# Changing a minibinder against a MarR family regulator

The target is a MarR family DNA-binding transcriptional regulator from Actinomycetes.

Target sequence: MEVAQNHPDEGAFREFLIAVLLHNEAVADHLGLQPVDVAAAVLLDMRGPLSAGAISEELGLPSASTTRLIDRLEKAGYARRVRGRRDRRTVTVELVEGGLDDYHAACASTRRHLEVLAARYGPEQAALLLDMFAHLATAYRSAARELREGPAPAR

Starting binder sequence: SWKNLRALILFILAIMGVNTNNPDVVDELYRRVKEGVEKGLSASTVKKKLKDVLITKAGVSDSEADEVADAIVKALARHGFFVKDYEED

Co-folded model of the target and the binder:
């Protein structure tokens, strides 16, 4: 047997990042959306209604791109713009009722593949994994912000 | 510890795509698990209680709630929280 064998843990993190990217693209394609549109819909589910400015800040998008994203979500039936009840100058974006139903249906096979993971780890390991996910999310958001706001690379 | 049990529940909810931003849902699931384990309730009894919480407080469908509640009690059983092994059901 002359085939080089990779240890499963070698490149595991980079393989994970590639898999997440490909999965998010597949979900978005299935729904007729862009990956960033799906991210926005999930963000609205997590945070509740948000202004366009808050969406722009959270996703790191320019205001024009955020407006186009919100338009896409509205046209596709996932979200709507609403005025505030107490302050009618306030406009927020919220998911329509049932707006994530297609997303949840698209992810049914994802849940089945991930279910085996649910029993793999005990409570202490689960706590460690949640801690790692939170720090990774912060690190990637911070690094992305620095790239957007920092000097362009010299040519 | 009981703190880490909450983390296990949160981890399972997160990977199975249940919205975890309402801490009342996670805390209620935790309370039902803790109470059930302390009282020696069966895994199937605890599963029914978790399913009810998921439907009424997290707004998930009956079938999603069944899958998620099942995943939680199976994880608990695998890690020694119930007397009988749940994987045979």
């Amino acid at each position: 047997m002359e085939v080089a064998q990779n240890h499963p843990d070698e490149g595991a993190f980079r393989e994970f990042l590639i898999a997440v990217l490909l999965h998010n693209e597949a979900v978005a394609d299935h729904l007729g959306l862009q990956p960033v549109d799906v991210a926005a819909a999930v963000l609205l589910d997590m945070r509740g209604p948000l202004s366009a400015g808050a969406i722009s800040e959270e996703l790191g998008l320019p205001s024009a791109s955020t407006t186009r994203l919100i338009d896409r979500l509205e046209k596709a039936g996932y979200a709507r713009r609403v005025r505030g009840r107490r302050d009618r100058r306030t406009v927020t974006v919220e998911l329509v009722e049932g707006g994530l139903d297609d997303y949840h249906a698209a992810c049914a096979s994802t849940r089945r593949h991930l279910e085996v993971l649910a029993a793999r780890y005990g409570p202490e390991q689960a706590a460690l994994l949640l801690d790692m996910f939170a720090h990774l999310a912060t690190a990637y958001r911070s690094a992305a912000r620095e790239l957007r706001e920092g000097p362009a690379p010299a040519r | 510890s009981w703190k880490n049990l909450r983390a296990l529940i949160l981890f399972i909810l997160a990977i199975m795509g249940v919205n975890t931003n309402n801490p009342d849902v996670v805390d209620e699931l935790y309370r039902r698990v803790k109470e059930g384990v302390e009282k020696g309730l069966s895994a199937s009894t605890v599963k029914k209680k978790l399913k009810d919480v998921l439907i009424t407080k997290a707004g998930v469908s009956d079938s999603e709630a069944d899958e998620v509640a099942d995943a939680i009690v199976k994880a608990l059983a695998r890690h020694g929280f119930f007397v009988k092994d749940y994987e045979e059901d």

All structures and binding effects described here are computed predictions, not laboratory measurements.

## Mutant 1

With Phe11His and Glu64Asn in the binder, the modelled interface deteriorates sharply. Phe11, in the binder's first helix, lies against target Tyr121, Ala126, Leu129 and Leu130, whereas histidine keeps only Ala126 and Leu130. In the fourth helix, Asn64 hydrogen-bonds to target Arg111, which glutamate already touched. A smaller, polar ring probably suits the hydrophobic patch poorly, though neither change is tested alone.

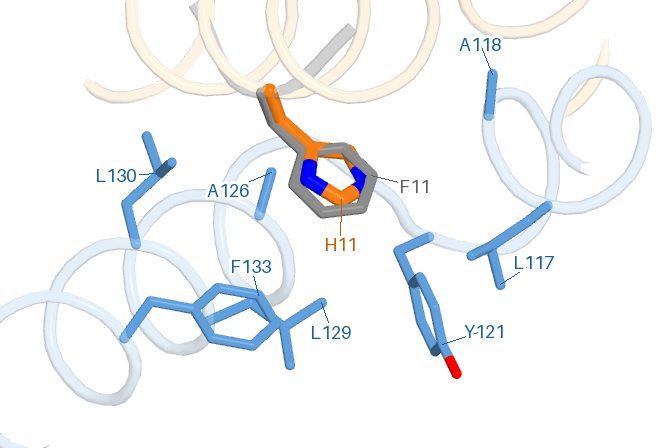
Phe11His near target Tyr121, Ala126, Leu129 and Leu130, with the old side chain gray, the new one orange and target residues blue. Only one of the repeated predictions is pictured each time, with dashes for its possible hydrogen bonds; the description keeps to bonds found in a majority of the models.

## Mutant 2

Ile15Phe and Arg78Trp make the modelled interface deteriorate severely. In the first helix, Phe15 keeps target Leu117 and trades Ala118 for Leu114 and Phe133. In the fourth, Trp78 touches target Ala119 just as arginine did. Binder Leu8, Met16 and Ala75 each lose a partner, so the added bulk may be displacing the helices.

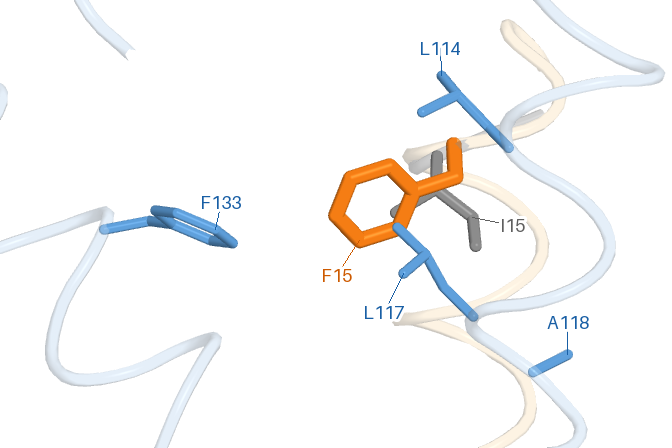
Ile15Phe beside target Leu114, Leu117, Ala118 and Phe133.

## Mutant 3

The modelled interface improves with Leu8Tyr and Ile15Leu. Leu8, in the first helix, offered only nonpolar contact with target Pro123 and Ala126. Tyrosine keeps both, adds Gly122 and hydrogen-bonds to the backbone of Ala118 and Tyr121, plausibly anchoring the binder where a target helix turns into a loop. Leu15 stays on target Leu117 and exchanges Ala118 for Leu114. Both changes are carried forward into the parent sequence.

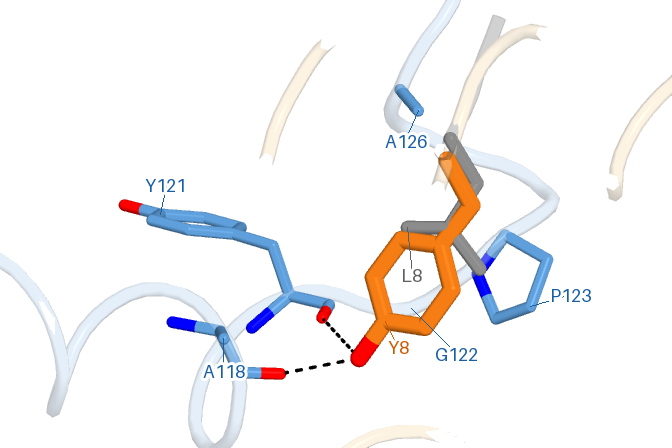
Leu8Tyr among target Ala118, Tyr121, Gly122, Pro123 and Ala126.

## Mutant 4

Ala7Phe and Ala71Asn cause the modelled interface to deteriorate. Phe7, in the first helix, retains alanine's contacts with target Ala126 and Ala127 and extends to Leu130. Asn71, in the fourth, still touches target Glu115. The contacts offer no clear explanation, although a ring may be awkward where the helices approach so closely.

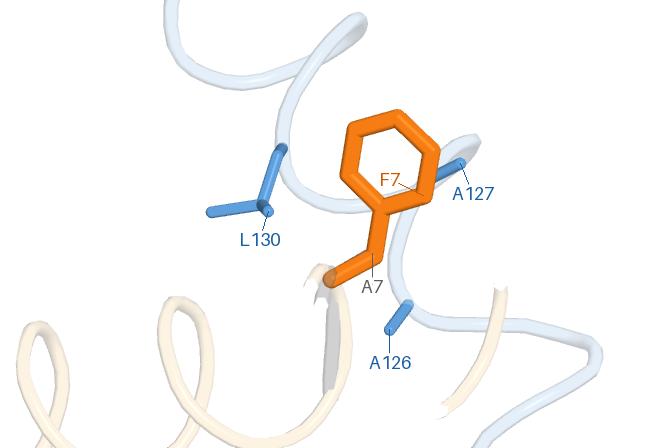
Ala7Phe facing target Ala126, Ala127 and Leu130.

## Mutant 5

After Asn19Arg and Glu64Leu, the modelled interface is essentially unchanged. The binder's loop residue Asn19 hydrogen-bonds to the backbone of target Asp45, which arginine only grazes. Leu64 gives up glutamate's salt bridge to target Arg111 but rests against that residue and His104. Nonpolar contact may be an adequate substitute here, or the changes may offset each other. The parent sequence stays.

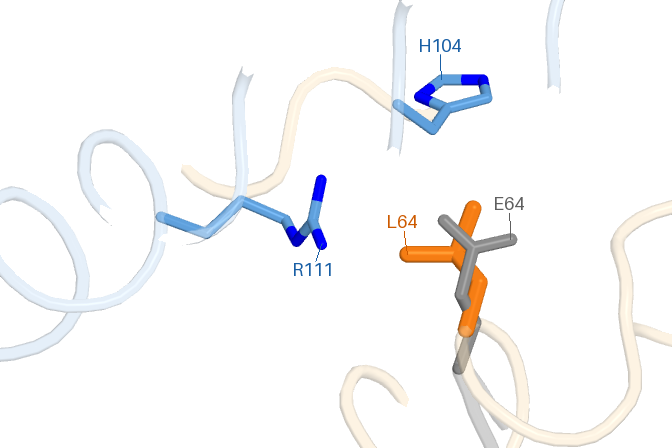
Glu64Leu next to target His104 and Arg111.

## Mutant 6

This mutant carries Asn4Asp and Tyr8Lys, and its modelled interface deteriorates. Asp4, early in the first helix, keeps target Pro123 but brings a negative charge close to Glu124. Lys8 preserves tyrosine's backbone hydrogen bonds while losing target Gly122 and Ala126. Charge repulsion and the missing ring could both contribute.

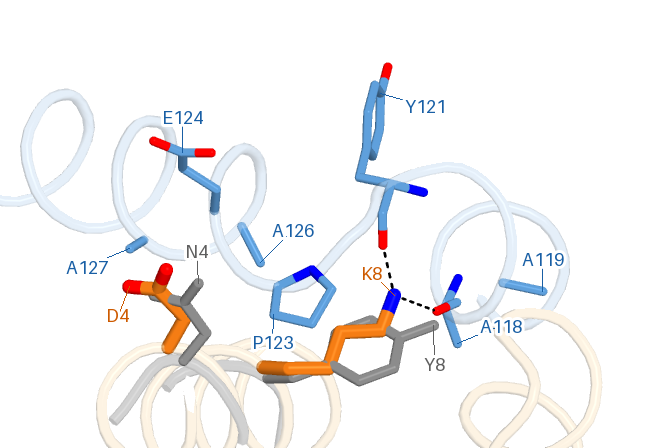
Tyr8Lys and Asn4Asp near target Ala118, Tyr121, Pro123, Glu124 and Ala126.

## Mutant 7

A large deterioration of the modelled interface follows Tyr8Gln and Ala75Trp. Gln8 holds on to target Pro123 and the Tyr121 backbone but loses Ala118, Gly122 and Ala126. In the fourth helix, Ala75 only skimmed target Ala118; tryptophan reaches the Tyr121 backbone and Pro123. Its bulk may be unwelcome there, or may simply fail to make up for the lost tyrosine.

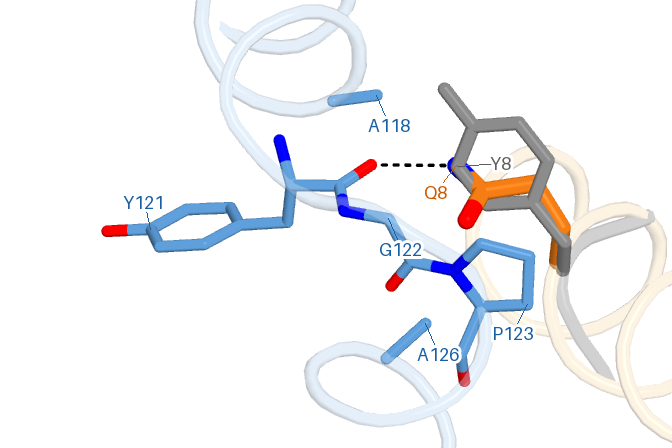
Tyr8Gln beside target Ala118, Tyr121, Gly122, Pro123 and Ala126.

## Mutant 8

Arg78Glu and Phe81Met leave the modelled interface about level. Glu78 has only a faint contact with target Ala119, where arginine rested, and Met81, in the loop after the fourth helix, lets go of target Pro123. Both original contacts seem dispensable, although a new hydrogen bond from binder His79 to the target Ala119 backbone may compensate. Neither change is kept.

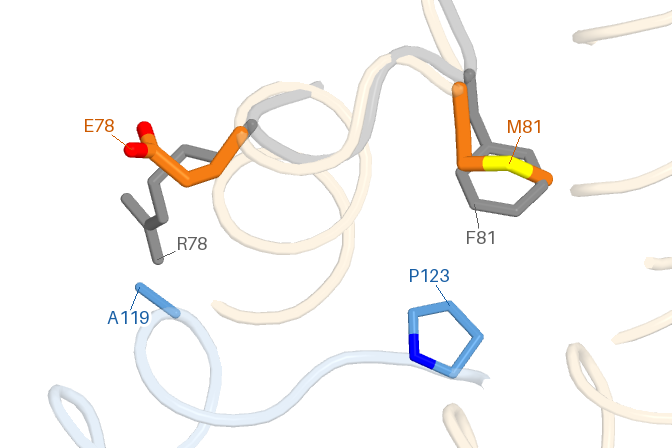
Arg78Glu and Phe81Met near target Ala119 and Pro123.

## Mutant 9

With Ala7Met and Leu15Asp, the modelled interface deteriorates drastically. The binder can no longer be placed reliably, so new contacts cannot be read. In the parent sequence, Ala7 faces target Ala126 and Ala127, and Leu15 meets Leu114 and Leu117. Burying a carboxylate against leucines is a likely cost, and the longer methionine may add to it.

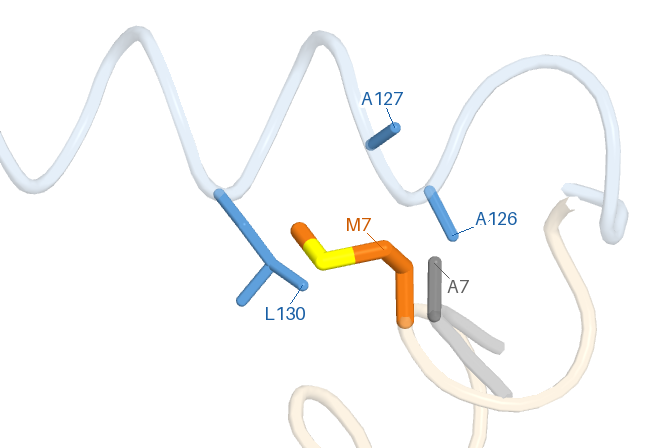
Ala7Met, laid onto the parent's pose, with target Ala126, Ala127 and Leu130.

## Mutant 10

The modelled interface deteriorates markedly on introducing Ala7Gly and Ile12Gln. Gly7 loses target Ala126 and Ala127 and merely brushes Leu130. Gln12, also in the first helix, keeps isoleucine's contact with target Ala118 and hydrogen-bonds to its backbone, while binder Tyr8 loses its own bond there. Glutamine may compete with tyrosine, and glycine may loosen the helix.

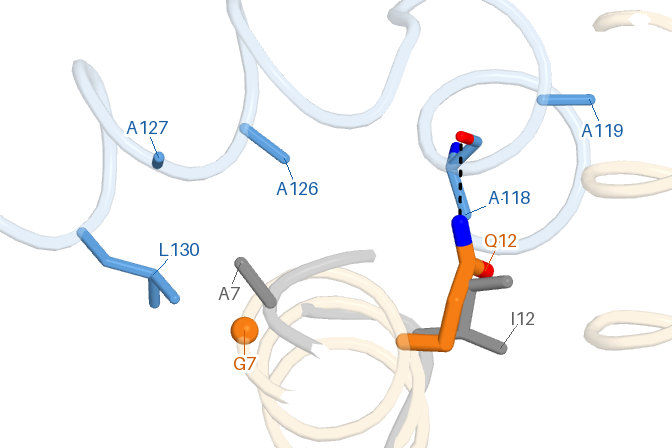
Ala7Gly and Ile12Gln opposite target Ala118, Ala126, Ala127 and Leu130.

## Mutant 11

Combining Leu15Tyr with Glu67Arg makes the modelled interface deteriorate steeply. Tyr15 touches target Leu114 and Leu117 as leucine did, but brings more bulk and a hydroxyl to a nonpolar site. In the fourth helix, Glu67's salt bridge with target Arg111 gives way to neighbouring positive charges. Repulsion is a plausible cause, though the tyrosine may share the blame.

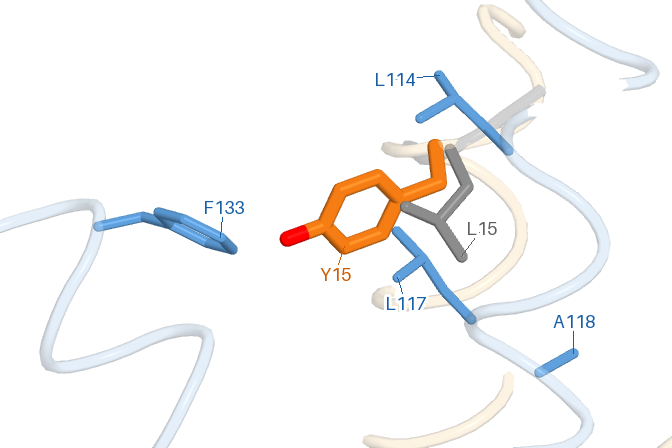
Leu15Tyr beside target Leu114, Leu117, Ala118 and Phe133.

## Mutant 12

Under Tyr8Phe and His79Trp, the modelled interface holds steady. Lacking the hydroxyl, Phe8 forfeits the backbone hydrogen bonds and target Ala126 but stays against Gly122 and Pro123. Trp79, in the fourth helix, keeps histidine's contacts with those same residues, adds Tyr121 and hydrogen-bonds to the Ala119 backbone. The ring at position 8 may be enough, or tryptophan may replace what is lost. The parent sequence is retained.

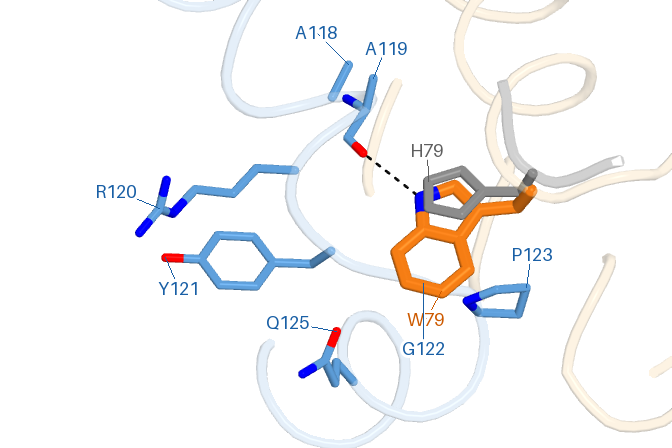
His79Trp against target Ala119, Tyr121, Gly122 and Pro123.

## Mutant 13

Asn4Thr and Phe81His yield a deterioration in the modelled interface. Thr4 touches target Pro123 as asparagine did, while His81 slips away from it. Met81 lost that contact too without an overall penalty, so the contacts leave this result unexplained.

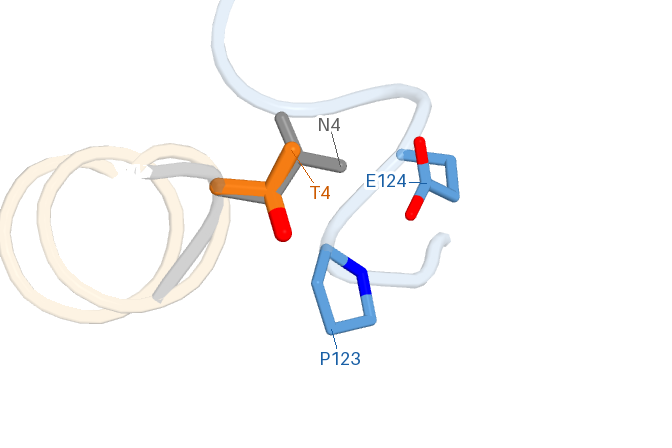
Asn4Thr near target Pro123 and Glu124.

## Mutant 14

When Ala7Leu accompanies Ala71Tyr, the modelled interface deteriorates greatly. Leu7 keeps target Ala127 and swaps Ala126 for Leu130. Tyr71 extends beyond alanine's contact with target Glu115 to Ala118, and hydrogen-bonds to the backbone of Leu114 and Glu115. Meanwhile, binder Phe11 loses target Tyr121 and Ala126, suggesting that the larger side chains lever it out of place.

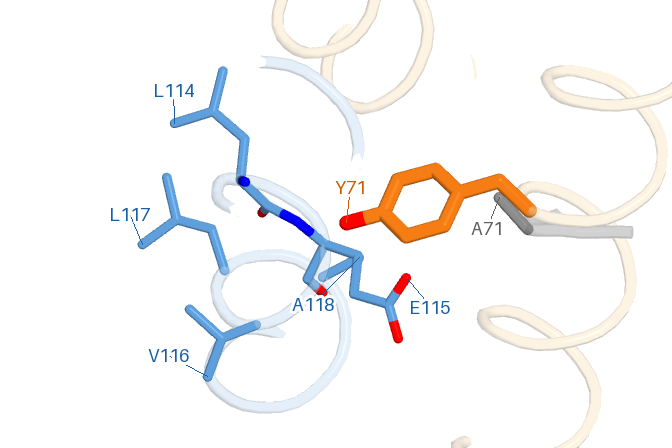
Ala71Tyr facing target Leu114, Glu115 and Ala118.

## Mutant 15

The changes are Ala7Val and Phe81Trp, and the modelled interface deteriorates. Val7 keeps target Ala126 and Ala127, while Trp81 makes only glancing contact with Pro123. Elsewhere, binder Tyr8 loses target Ala126 and binder Glu64 loses its salt bridge to Arg111. Valine's branching may disturb a close fit, but its effect cannot be separated from tryptophan's.

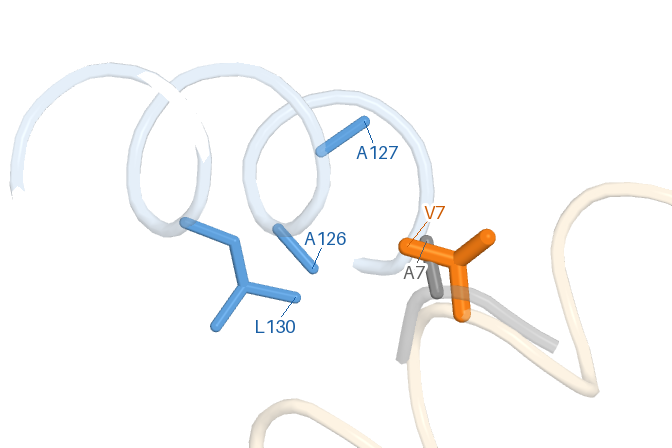
Ala7Val opposite target Ala126, Ala127 and Leu130.

## Mutant 16

Tyr8Glu together with Phe11Met brings a severe deterioration of the modelled interface. No dependable binding arrangement emerges. The changes remove the rings that cover the target's Gly122–Pro123 turn and its Tyr121, Ala126, Leu129 and Leu130 patch. A charged glutamate and a flexible methionine probably cannot reproduce that broad nonpolar surface.

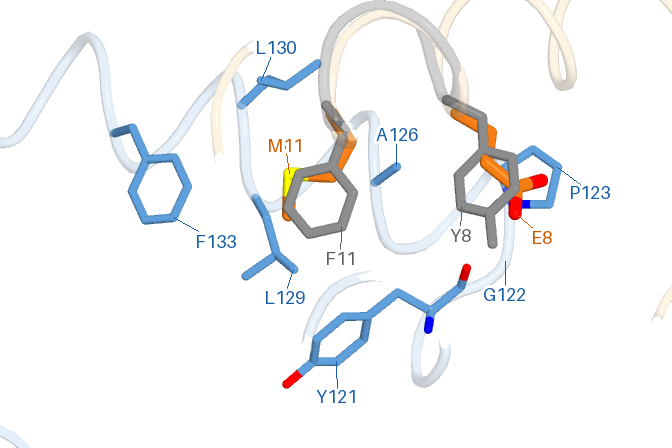
Phe11Met and Tyr8Glu with target Tyr121, Pro123, Ala126, Leu129 and Leu130.

## Mutant 17

For Leu15Ser and Glu67Ala, the modelled interface deteriorates substantially. Ser15 still touches target Leu117 but not Leu114, and Ala67 has no lasting target contact in place of the Arg111 salt bridge. Both hydrophobic surface and charge pairing are reduced, and either loss could be responsible.

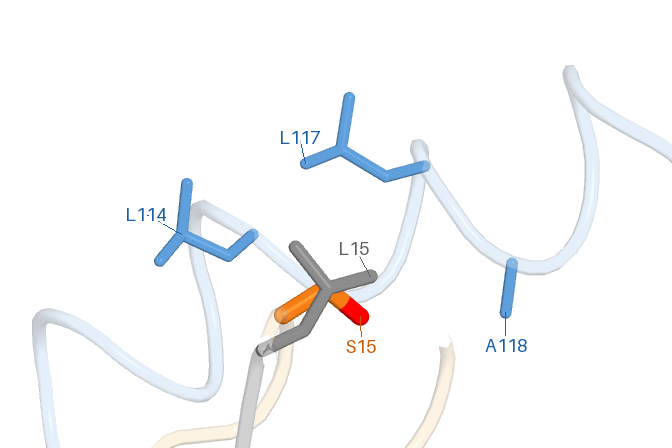
Leu15Ser near target Leu114, Leu117 and Ala118.

## Mutant 18

With Glu64Phe and Glu67Asp, the modelled interface improves. Phe64 surrenders its salt bridge and lies against target His104 and Arg111, partners that can suit an aromatic ring through stacking and cation–π attraction. The shorter Asp67 maintains its own salt bridge to Arg111. Binder Met16 also picks up target Leu114 as binder Leu15 releases it. A ring and an acid may complement the arginine better than a pair of acids, though neither change is isolated. Both are carried forward.

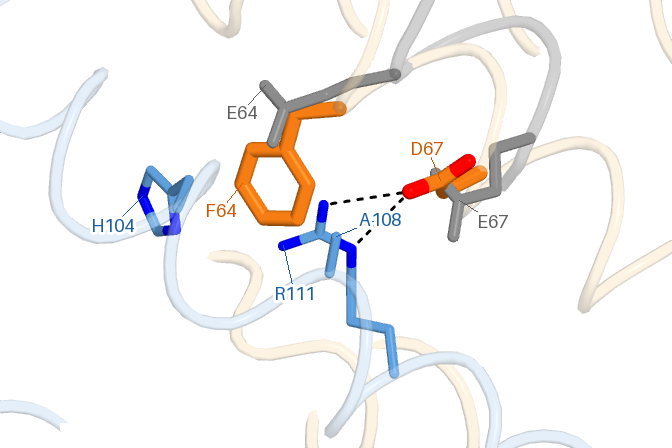
Glu64Phe and Glu67Asp beside target His104, Ala108 and Arg111.

## What the predictions favor for this target

The best design is mutant 18, which combines Leu8Tyr, Ile15Leu, Glu64Phe and Glu67Asp. Its modelled interface is confidently predicted and improves on the starting one.

Final binder sequence: SWKNLRAYILFILALMGVNTNNPDVVDELYRRVKEGVEKGLSASTVKKKLKDVLITKAGVSDSFADDVADAIVKALARHGFFVKDYEED

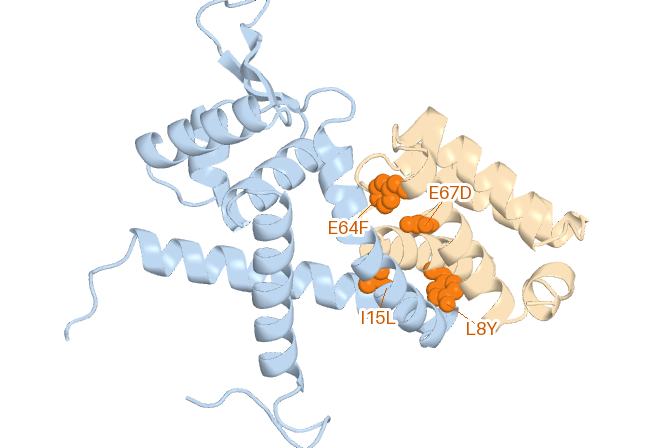
The whole final complex, with the target pale blue, the binder pale orange and side chains that differ from the start as orange spheres.

Because every mutant pairs changes, preferences at single positions remain inferences. In the binder's first helix, the predictions favor an aromatic residue at position 8, where tyrosine covers the target's Gly122–Pro123 turn and bonds to nearby backbone. They also favor phenylalanine at 11, against target Tyr121, Ala126, Leu129, Leu130 and Phe133. Position 15 suits a medium aliphatic side chain near target Leu117, since aromatic, polar and charged replacements all occur in much poorer models.

In the fourth helix, the predictions favor an acid at 67 to pair with target Arg111, and phenylalanine at 64 against His104 and Arg111. Histidine or tryptophan at 79 can cover the target's turn, while the contacts from binder positions 19, 78 and 81 appear less essential.

Alanine is the favored choice at binder positions 7, 71 and 75, where every larger residue tried, and glycine at 7, accompanies a deterioration. The models also argue against placing like charges beside target Arg111 or Glu124, and against accepting extra contacts that come at the expense of the binder's Tyr8 and Phe11.